# Fitting a nanobody to a tyrosine recombinase, one side chain at a time

A lysine on one of the target's helices gave this site its most distinctive feature. In the starting model, binder tyrosines gathered around it, packing against it and hydrogen bonding to its backbone. The target was a tyrosine-type recombinase/integrase from Pseudomonadota, possibly a single domain of it, and the binder was a 115-residue nanobody.

Target sequence: MFNHIWNTAREWGYTNSISPSTGVKKYKVQYRDIYVEDYILDKIYECASDDMKDIIDVAYLLGQRPIDVVKIHSTHIYDGLLHITQQKTGKKIRFEVIGRLSEIIKRRITEEKQWLFVNKWGRKLERRSLTDYFKETRKAAMEKYPELADEIAVVQMRDLRAKTATDISLKVDDQLARKQLGHSSSKTTQIYIRKDKPIKPIK

Starting nanobody: QVQLVESGGGLVQAGGSLRLSCAASGFISRISYMAWYRQAPGKEREWVAAIYIYLGVTKYADSVKGRFTISRDNAKNTVYLQMNSLKPEDTAVYYCYVGTSGGYWGQGTQVTVSA

Predicted starting complex, target first:
Amino acid sequence: MFNHIWNTAREWGYTNSISPSTGVKKYKVQYRDIYVEDYILDKIYECASDDMKDIIDVAYLLGQRPIDVVKIHSTHIYDGLLHITQQKTGKKIRFEVIGRLSEIIKRRITEEKQWLFVNKWGRKLERRSLTDYFKETRKAAMEKYPELADEIAVVQMRDLRAKTATDISLKVDDQLARKQLGHSSSKTTQIYIRKDKPIKPIK
Amino acid sequence: QVQLVESGGGLVQAGGSLRLSCAASGFISRISYMAWYRQAPGKEREWVAAIYIYLGVTKYADSVKGRFTISRDNAKNTVYLQMNSLKPEDTAVYYCYVGTSGGYWGQGTQVTVSA
């Protein structure tokens, strides 16, 4: 649930010209700045197989990277919790096995030692295969909804984690910030809650 | 599409208690966040409490901390707000909110606290 580089507020004052007189090379960190709107995710989801729907749901609800989603194993589920050790950071996080997550786990885990997500041969689903499945799903959604094709085409699995983080932050932190300032002004709220992404091909 | 049904509002004397309920139905598979907001006459809607469902984390506005408790039924998509030690300034319409697909609001339930 964290990403030092991902943080959507990451546009720093760093530029190629921060220190032009020294001759020291400057660096620029590029961030993926795509927010997947609910209506776009809904179209992708509609075209997803049952397996892909389950993967999308787990990835979005938990906000975990694709590599960590495909690593979920039945031995990581105990005491009513799903235990994840994030591959990139080593950090441990626990999720309550309730609601949709519980439904998915109950339906998919039928043996004591089993991967949550498997390929067509019953083996662990690899991250590359997940990426390919998502691209196929996206392509189907673009074909069914050609008026949204440009918005659908840019979506990647990793954007679900960013969407989760953004949705949590905007829908709760924004209201907390307004209350603590004691102001009716919502300038900061509107900056963070954006319906208009850089380019919408609508209409 | 998500439908929200609030219940449990009413008239209560100061110092009393009420328990609000909000049941979510419809397309609920992506609900990961539920909250309560309130709006007093002539004032802006304000946040009261929230629960992050899968992390099991709860948060409260300072004005209700220690008096209100948000909780969730693990078997249902229902969130509760237990309101204790009610004060006249708690009088408001209370709204349930779920964060998914553009956010959904309930119709609200009136809470009136008399002196």
């Amino acid at each position: 649930m964290f990403n030092h580089i991902w943080n959507t507020a990451r546009e720093w004052g760093y530029t190629n010209s921060i220190s032009p007189s020294t001759g020291v090379k400057k660096y620029k960190v590029q961030y993926r700045d795509i927010y997947v709107e609910d209506y776009i995710l809904d179209k992708i989801y509609e075209c997803a197989s049952d397996d892909m729907k389950d993967i999308i749901d787990v990835a979005y609800l938990l906000g975990q990277r694709p590599i960590d989603v495909v690593k979920i194993h039945s031995t990581h589920i105990y005491d009513g919790l799903l235990h994840i050790t994030q591959q990139k950071t080593g950090k441990k996080i626990r999720f309550e096995v309730i609601g949709r997550l519980s439904e998915i786990i109950k339906r998919r885990i039928t043996e004591e030692k089993q991967w949550l997500f498997v390929n067509k041969w019953g083996r662990k689903l690899e991250r590359r295969s997940l990426t390919d499945y998502f691209k196929e799903t996206r392509k189907a959604a673009m074909e069914k909804y050609p008026e949204l094709a440009d918005e659908i085409a840019v979506v990647q699995m990793r954007d679900l984690r960013a969407k989760t983080a953004t949705d949590i932050s905007l829908k709760v932190d924004d209201q907390l910030a307004r209350k603590q300032l004691g102001h009716s002004s919502s300038k900061t709220t509107q900056i963070y809650i954006r319906k208009d992404k850089p380019i919408k091909p609508i209409k | 599409q998500v439908q929200l049904v609030e219940s449990g509002g009413g008239l209560v004397q100061a110092g009393g208690s009420l328990r609000l309920s909000c049941a979510a139905s419809g397309f609920i598979s992506r609900i990961s966040y539920m909250a309560w907001y309130r709006q007093a006459p002539g004032k802006e809607r304000e946040w009261v409490a929230a629960i992050y469902i899968y992390l099991g984390v709860t948060k409260y506005a300072d004005s209700v901390k220690g008096r209100f408790t948000i909780s969730r039924d693990n078997a249902k998509n229902t969130v509760y707000l237990q309101m204790n030690s009610l004060k006249p300034e708690d009088t408001a319409v209370y709204y349930c909110y779920v964060g998914t697909s553009g956010g959904y609001w309930g119709q609200g339930t009136q809470v009136t606290v008399s002196a």

Residues are numbered sequentially along each chain, with no antibody numbering scheme. The structures and binding effects described here, however plausible, were all computed and never measured.

That lysine was the target's K171. Elsewhere, the binder's CDR2 loop met a hydrophobic patch around target L61, F95 and I98, while CDR1 lay near target Y45 and Y60. Each trial made one edit to the working design, meaning the best design up to that point.

## Trial 1: G102P

With G102P, in CDR3, computed binding went up, and the edit entered the working design. The proline only grazed target D38, as the glycine had. Nearby, binder T100 and S101 gained hydrogen bonds to target Y60 and D38 respectively, and binder R30 gained a salt bridge to target D57. Binder F27 and S29 lost their packing on target Y45 and R100. Proline restricts the backbone, so it may have helped by holding its neighbors in place.

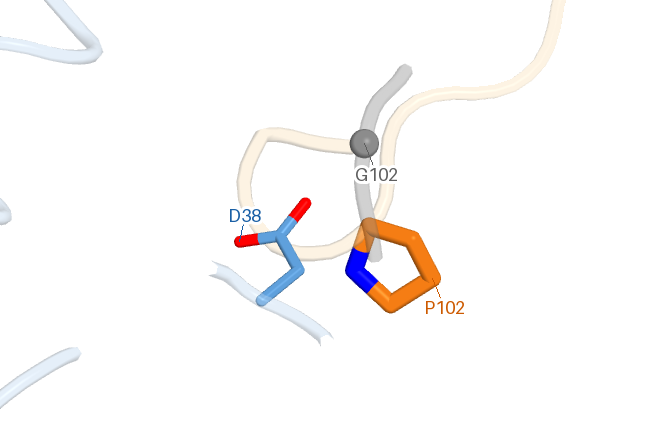
G102P near target D38, with the old binder laid onto the new pose, the old residue in gray, the new one in orange and the target in blue. Each close-up shows one of several predicted models, with close polar atoms joined by dashes; the discussion ignores those that don't recur across predictions.

## Trial 2: Y54L

Y54L, in CDR2, sent computed binding sharply down. The tyrosine had nestled among target L61, L62, F95, I98 and L101, with hydrogen bonds to the backbones of target E96 and R100. The leucine variant could not be placed reliably on the target. Being hydrophobic was apparently not enough here: the pocket probably needed the ring's reach and its hydroxyl. Y54 stayed.

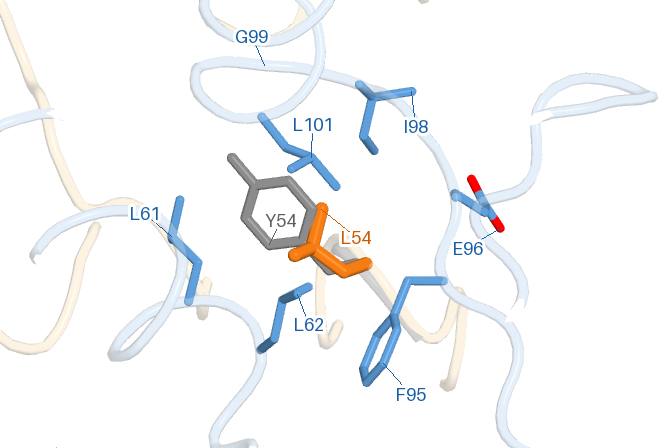
Y54L with target L61, L62, F95, E96, I98 and L101.

## Trial 3: Y97L

Computed binding went down with Y97L, in CDR3, so the tyrosine was kept. Leucine still packed on target K171, but binder Y33 lost a hydrogen bond to that lysine's backbone. Binder R30 also lost its salt bridge to target D57, and binder S101 its packing on target Y60. An aromatic ring may be the better partner for a lysine, and may have steadied the surrounding contacts.

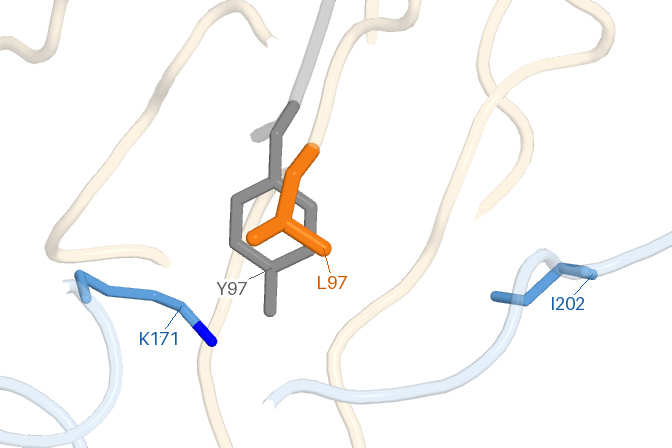
Y97L beside target K171 and I202.

## Trial 4: S32L

S32L, in CDR1, raised computed binding and was carried forward alongside G102P. The small, polar serine had scarcely reached target L61. Leucine packed against target Y60, L61 and T164, suggesting that it filled a largely nonpolar gap between the helices.

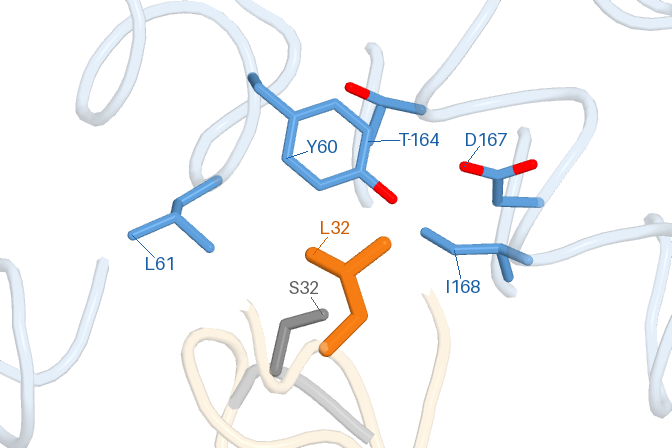
S32L among target Y60, L61, T164, D167 and I168.

## Trial 5: L32G

After L32G, computed binding fell steeply. The leucine's packing on target Y60, L61 and T164 gave way to a model with no trustworthy binding position. Glycine offers no side chain to fill the gap, and its flexibility may also have loosened CDR1. The working design kept L32.

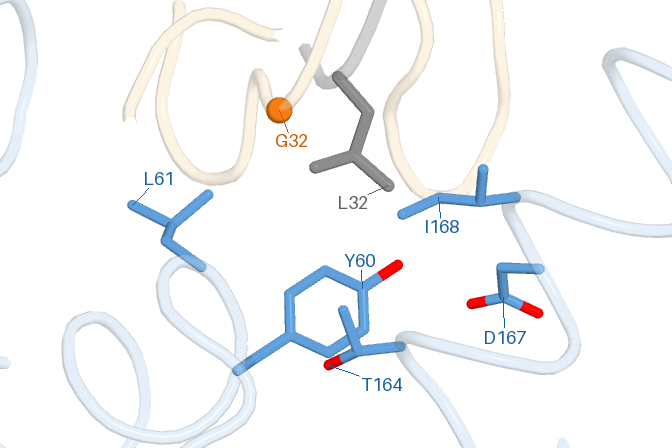
L32G with target Y60, L61, T164, D167 and I168.

## Trial 6: L55S

L55S, in CDR2, lowered computed binding and was discarded. Leucine had rested on target F95, K179 and Q180, spanning a strand and a helix, whereas serine merely brushed target E96. This spot seemed to call for a nonpolar side chain long enough to meet both surfaces.

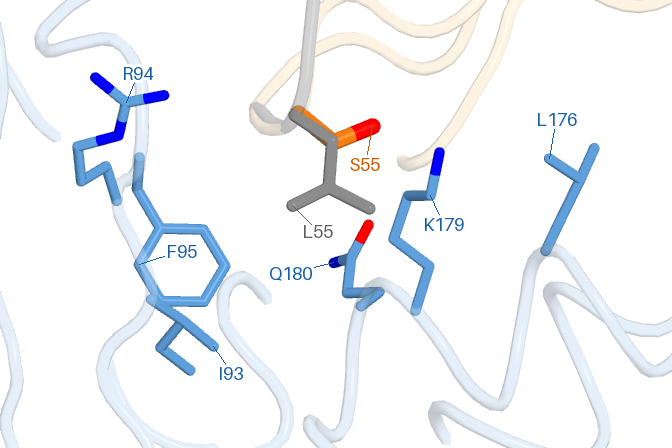
L55S near target F95, L176, K179 and Q180.

## Trial 7: L32F

L32F brought a large drop in computed binding, so leucine remained. Phenylalanine kept the contact with target Y60 and reached target I168, but gave up target L61 and T164. Binder W105 also came away from target I202. The rigid ring was probably the wrong size or shape for a space that suited a branched aliphatic chain.

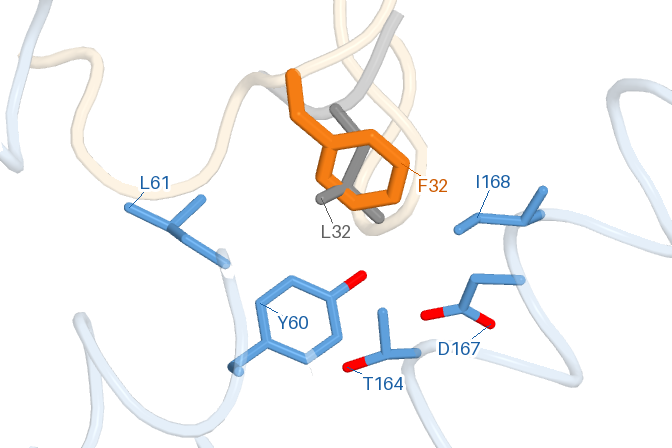
L32F among target Y60, L61, T164, D167 and I168.

## Trial 8: Y33K

Computed binding went far down with Y33K, in CDR1, and the edit was dropped. Tyrosine had packed on target K171 and V172, while the lysine variant found no dependable pose. Removing the ring and placing a positive charge next to the target's own lysine could both have contributed.

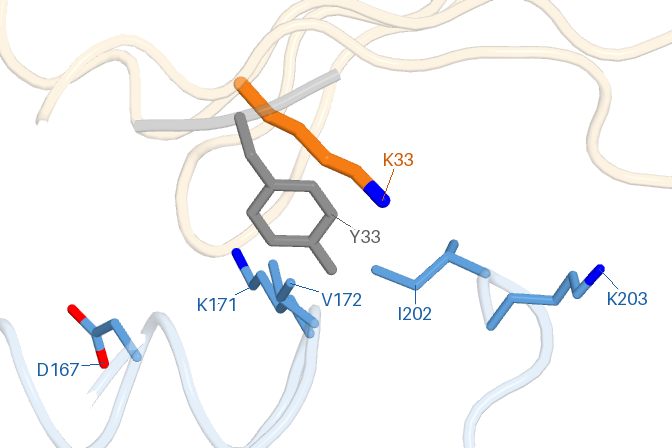
Y33K with target D167, K171, V172, I202 and K203.

## Trial 9: P102K

P102K left computed binding about level, and the working design retained proline. Like the proline, lysine hardly touched target D38, despite their opposite charges. The binder shifted, and its L32 picked up packing on target D167. Since lysine did about as well, the earlier gain may have come more from replacing a flexible glycine than from anything unique to proline.

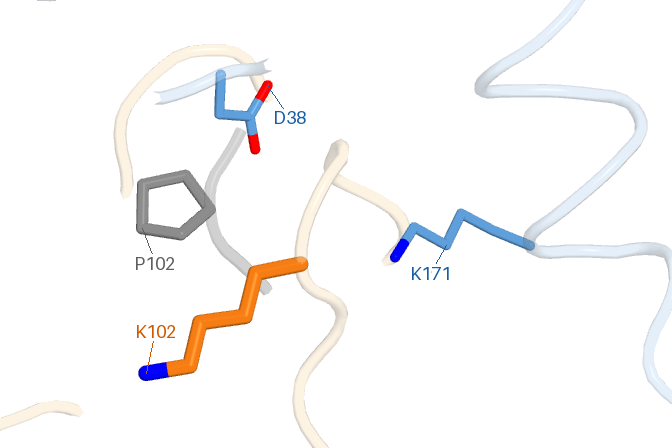
P102K with target D38 and K171.

## Trial 10: V57A

V57A, in CDR2, made little difference to computed binding and was not adopted. Valine had packed on target L176, and alanine made no lasting contact. Meanwhile binder A50 met target V172 and binder K59 met target D173. Either those contacts compensated or the valine's packing had been worth little.

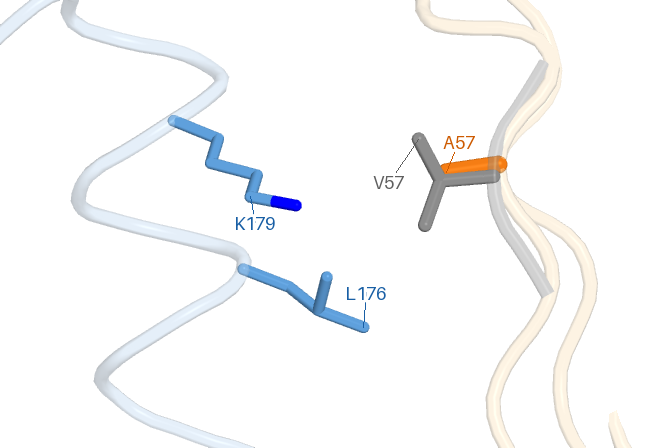
V57A near target L176 and K179.

## Trial 11: S29A

Computed binding held steady with S29A, in CDR1. Both serine and alanine only skimmed target R100, so the hydroxyl apparently contributed little. Binder W105 lost its packing on target I202 at no evident cost, which suggests that the same loss did not explain the L32F result. Serine stayed.

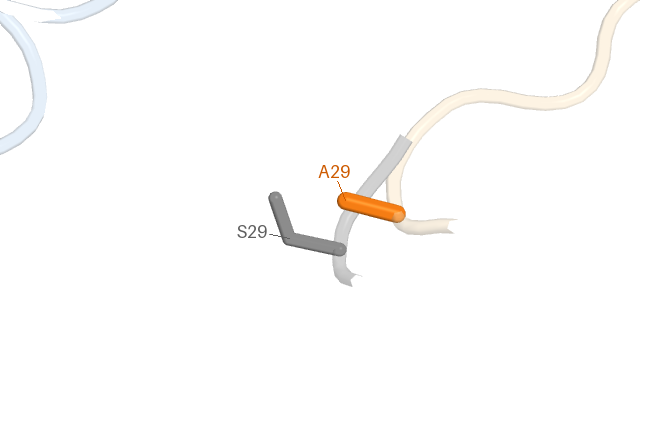
S29A, with no target residue close enough to be drawn.

## Trial 12: K59M

With K59M, in CDR2, computed binding was essentially unchanged. Lysine had been in faint contact with target D173 and L176. Methionine packed on target H4 instead, in a shifted pose. The positive charge seemed dispensable at this stage, but the swap offered no advantage and K59 remained.

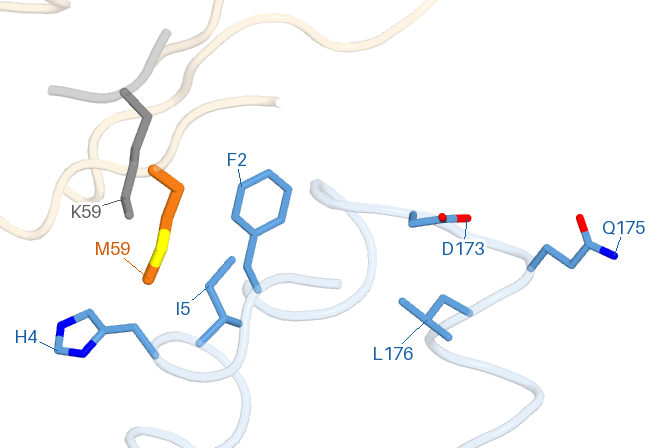
K59M with target H4, D173, Q175 and L176.

## Trial 13: R30L

R30L, in CDR1, pushed computed binding down and was set aside. Arginine had formed salt bridges with target D42 and D57 while packing on target Y60. Leucine packed on target D57, Y60 and L61 as the binder moved, but could not pair with either acid. The added nonpolar contact apparently failed to replace the charge pairing.

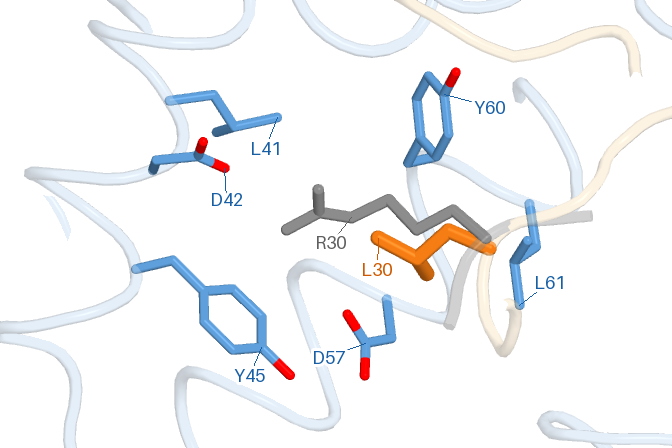
R30L among target L41, D42, Y45, D57, Y60 and L61.

## Trial 14: L32E

Computed binding declined with L32E, and leucine again stayed. Glutamate touched target L61 and I168 but lost target Y60 and T164. A carboxylate is probably costly in this mostly nonpolar space, especially with target D167 nearby. Together with serine, glycine and phenylalanine, it pointed to a preference for a medium-sized, uncharged, hydrophobic side chain.

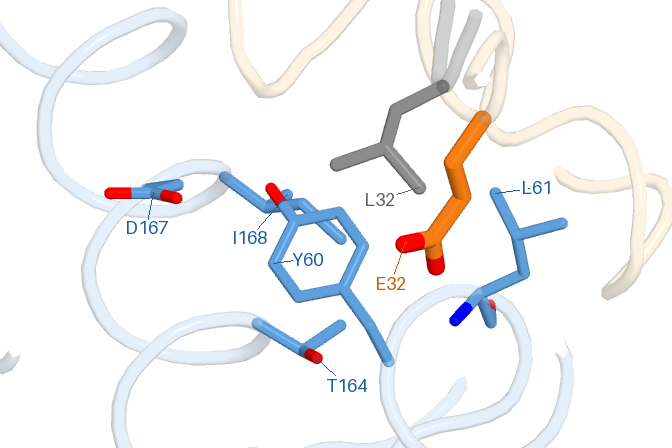
L32E with target Y60, L61, T164, D167 and I168.

## Trial 15: S29F

S29F produced no clear change in computed binding and was not kept. Where serine had skirted target R100, phenylalanine packed on target Y45, D57 and R100. The pose moved, and binder W105 lost touch with target I202. The extra packing brought no net benefit, so this position appeared tolerant of both small and large residues.

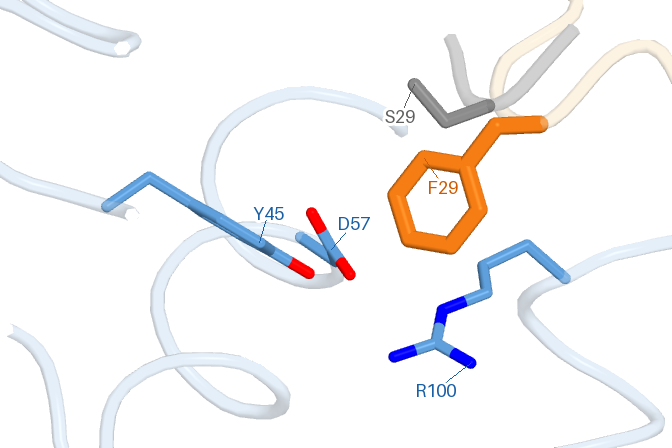
S29F beside target Y45, D57 and R100.

## Trial 16: Y52L

Y52L, in CDR2, sent computed binding sharply up and joined the working design. Leucine kept the tyrosine's packing on target I168 and L176 and added target Q180. Binder Y33 gained packing on target I168, binder A50 on target V172, and binder R30 on target D57, although R30 lost its salt bridge to target D42. The smaller side chain may have let the nanobody settle more snugly against these helices.

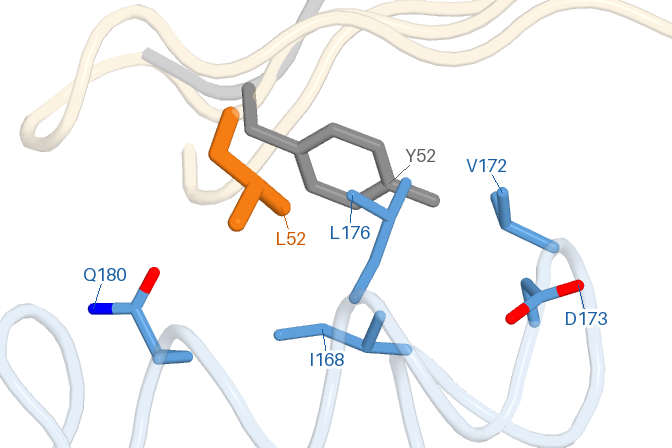
Y52L among target I168, V172, D173, L176 and Q180.

## Trial 17: V57P

V57P took computed binding down, so valine was retained. Valine now lay only lightly against target L176 and K179, and proline packed on K179. Binder L55 traded target Q180 for K179, and binder K59 gained target Q175. These contacts do not clearly explain the decline. Since alanine had been tolerated earlier, proline's backbone constraint may have distorted CDR2.

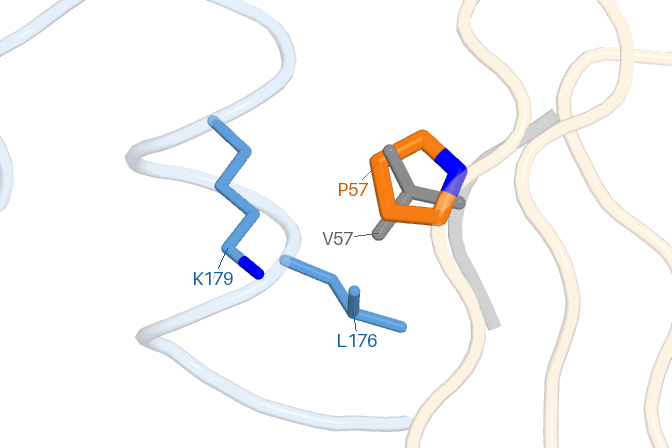
V57P near target L176 and K179.

## The final design

The best design overall carried S32L+Y52L+G102P. Its computed binding was far above that of the starting nanobody, and its interface was predicted with confidence.

Final nanobody: QVQLVESGGGLVQAGGSLRLSCAASGFISRILYMAWYRQAPGKEREWVAAILIYLGVTKYADSVKGRFTISRDNAKNTVYLQMNSLKPEDTAVYYCYVGTSPGYWGQGTQVTVSA

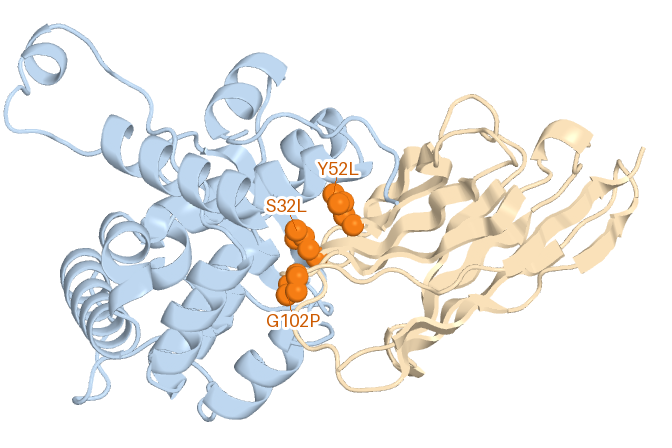
The whole final complex, with the target in pale blue, the binder in pale orange and the side chains that differ from the start as orange spheres.

## What this target wants from a binder

The predictions favor a hydrophobic core with side chains matched closely to each space. Binder Y54 belongs in the pocket formed by target L61, L62, F95, I98 and L101, with L55 beside it on target F95 and Q180. Leucine is preferred at binder position 32, against target L61, T164 and I168, and at 52, against target I168, L176 and Q180.

Around target K171, the predictions favor tyrosine at binder positions 33 and 97. They also favor a positive charge at 30, where arginine pairs with target D57, and proline or lysine over glycine at 102. Binder positions 29 and 59 tolerated the substitutions tried, and 57 accepted alanine.

The choices to avoid, by the same predictions, are leucine at binder positions 30, 54 or 97, lysine at 33, serine at 55, proline at 57 and a return to tyrosine at 52. At 32, avoid side chains that are tiny, acidic or as bulky as phenylalanine.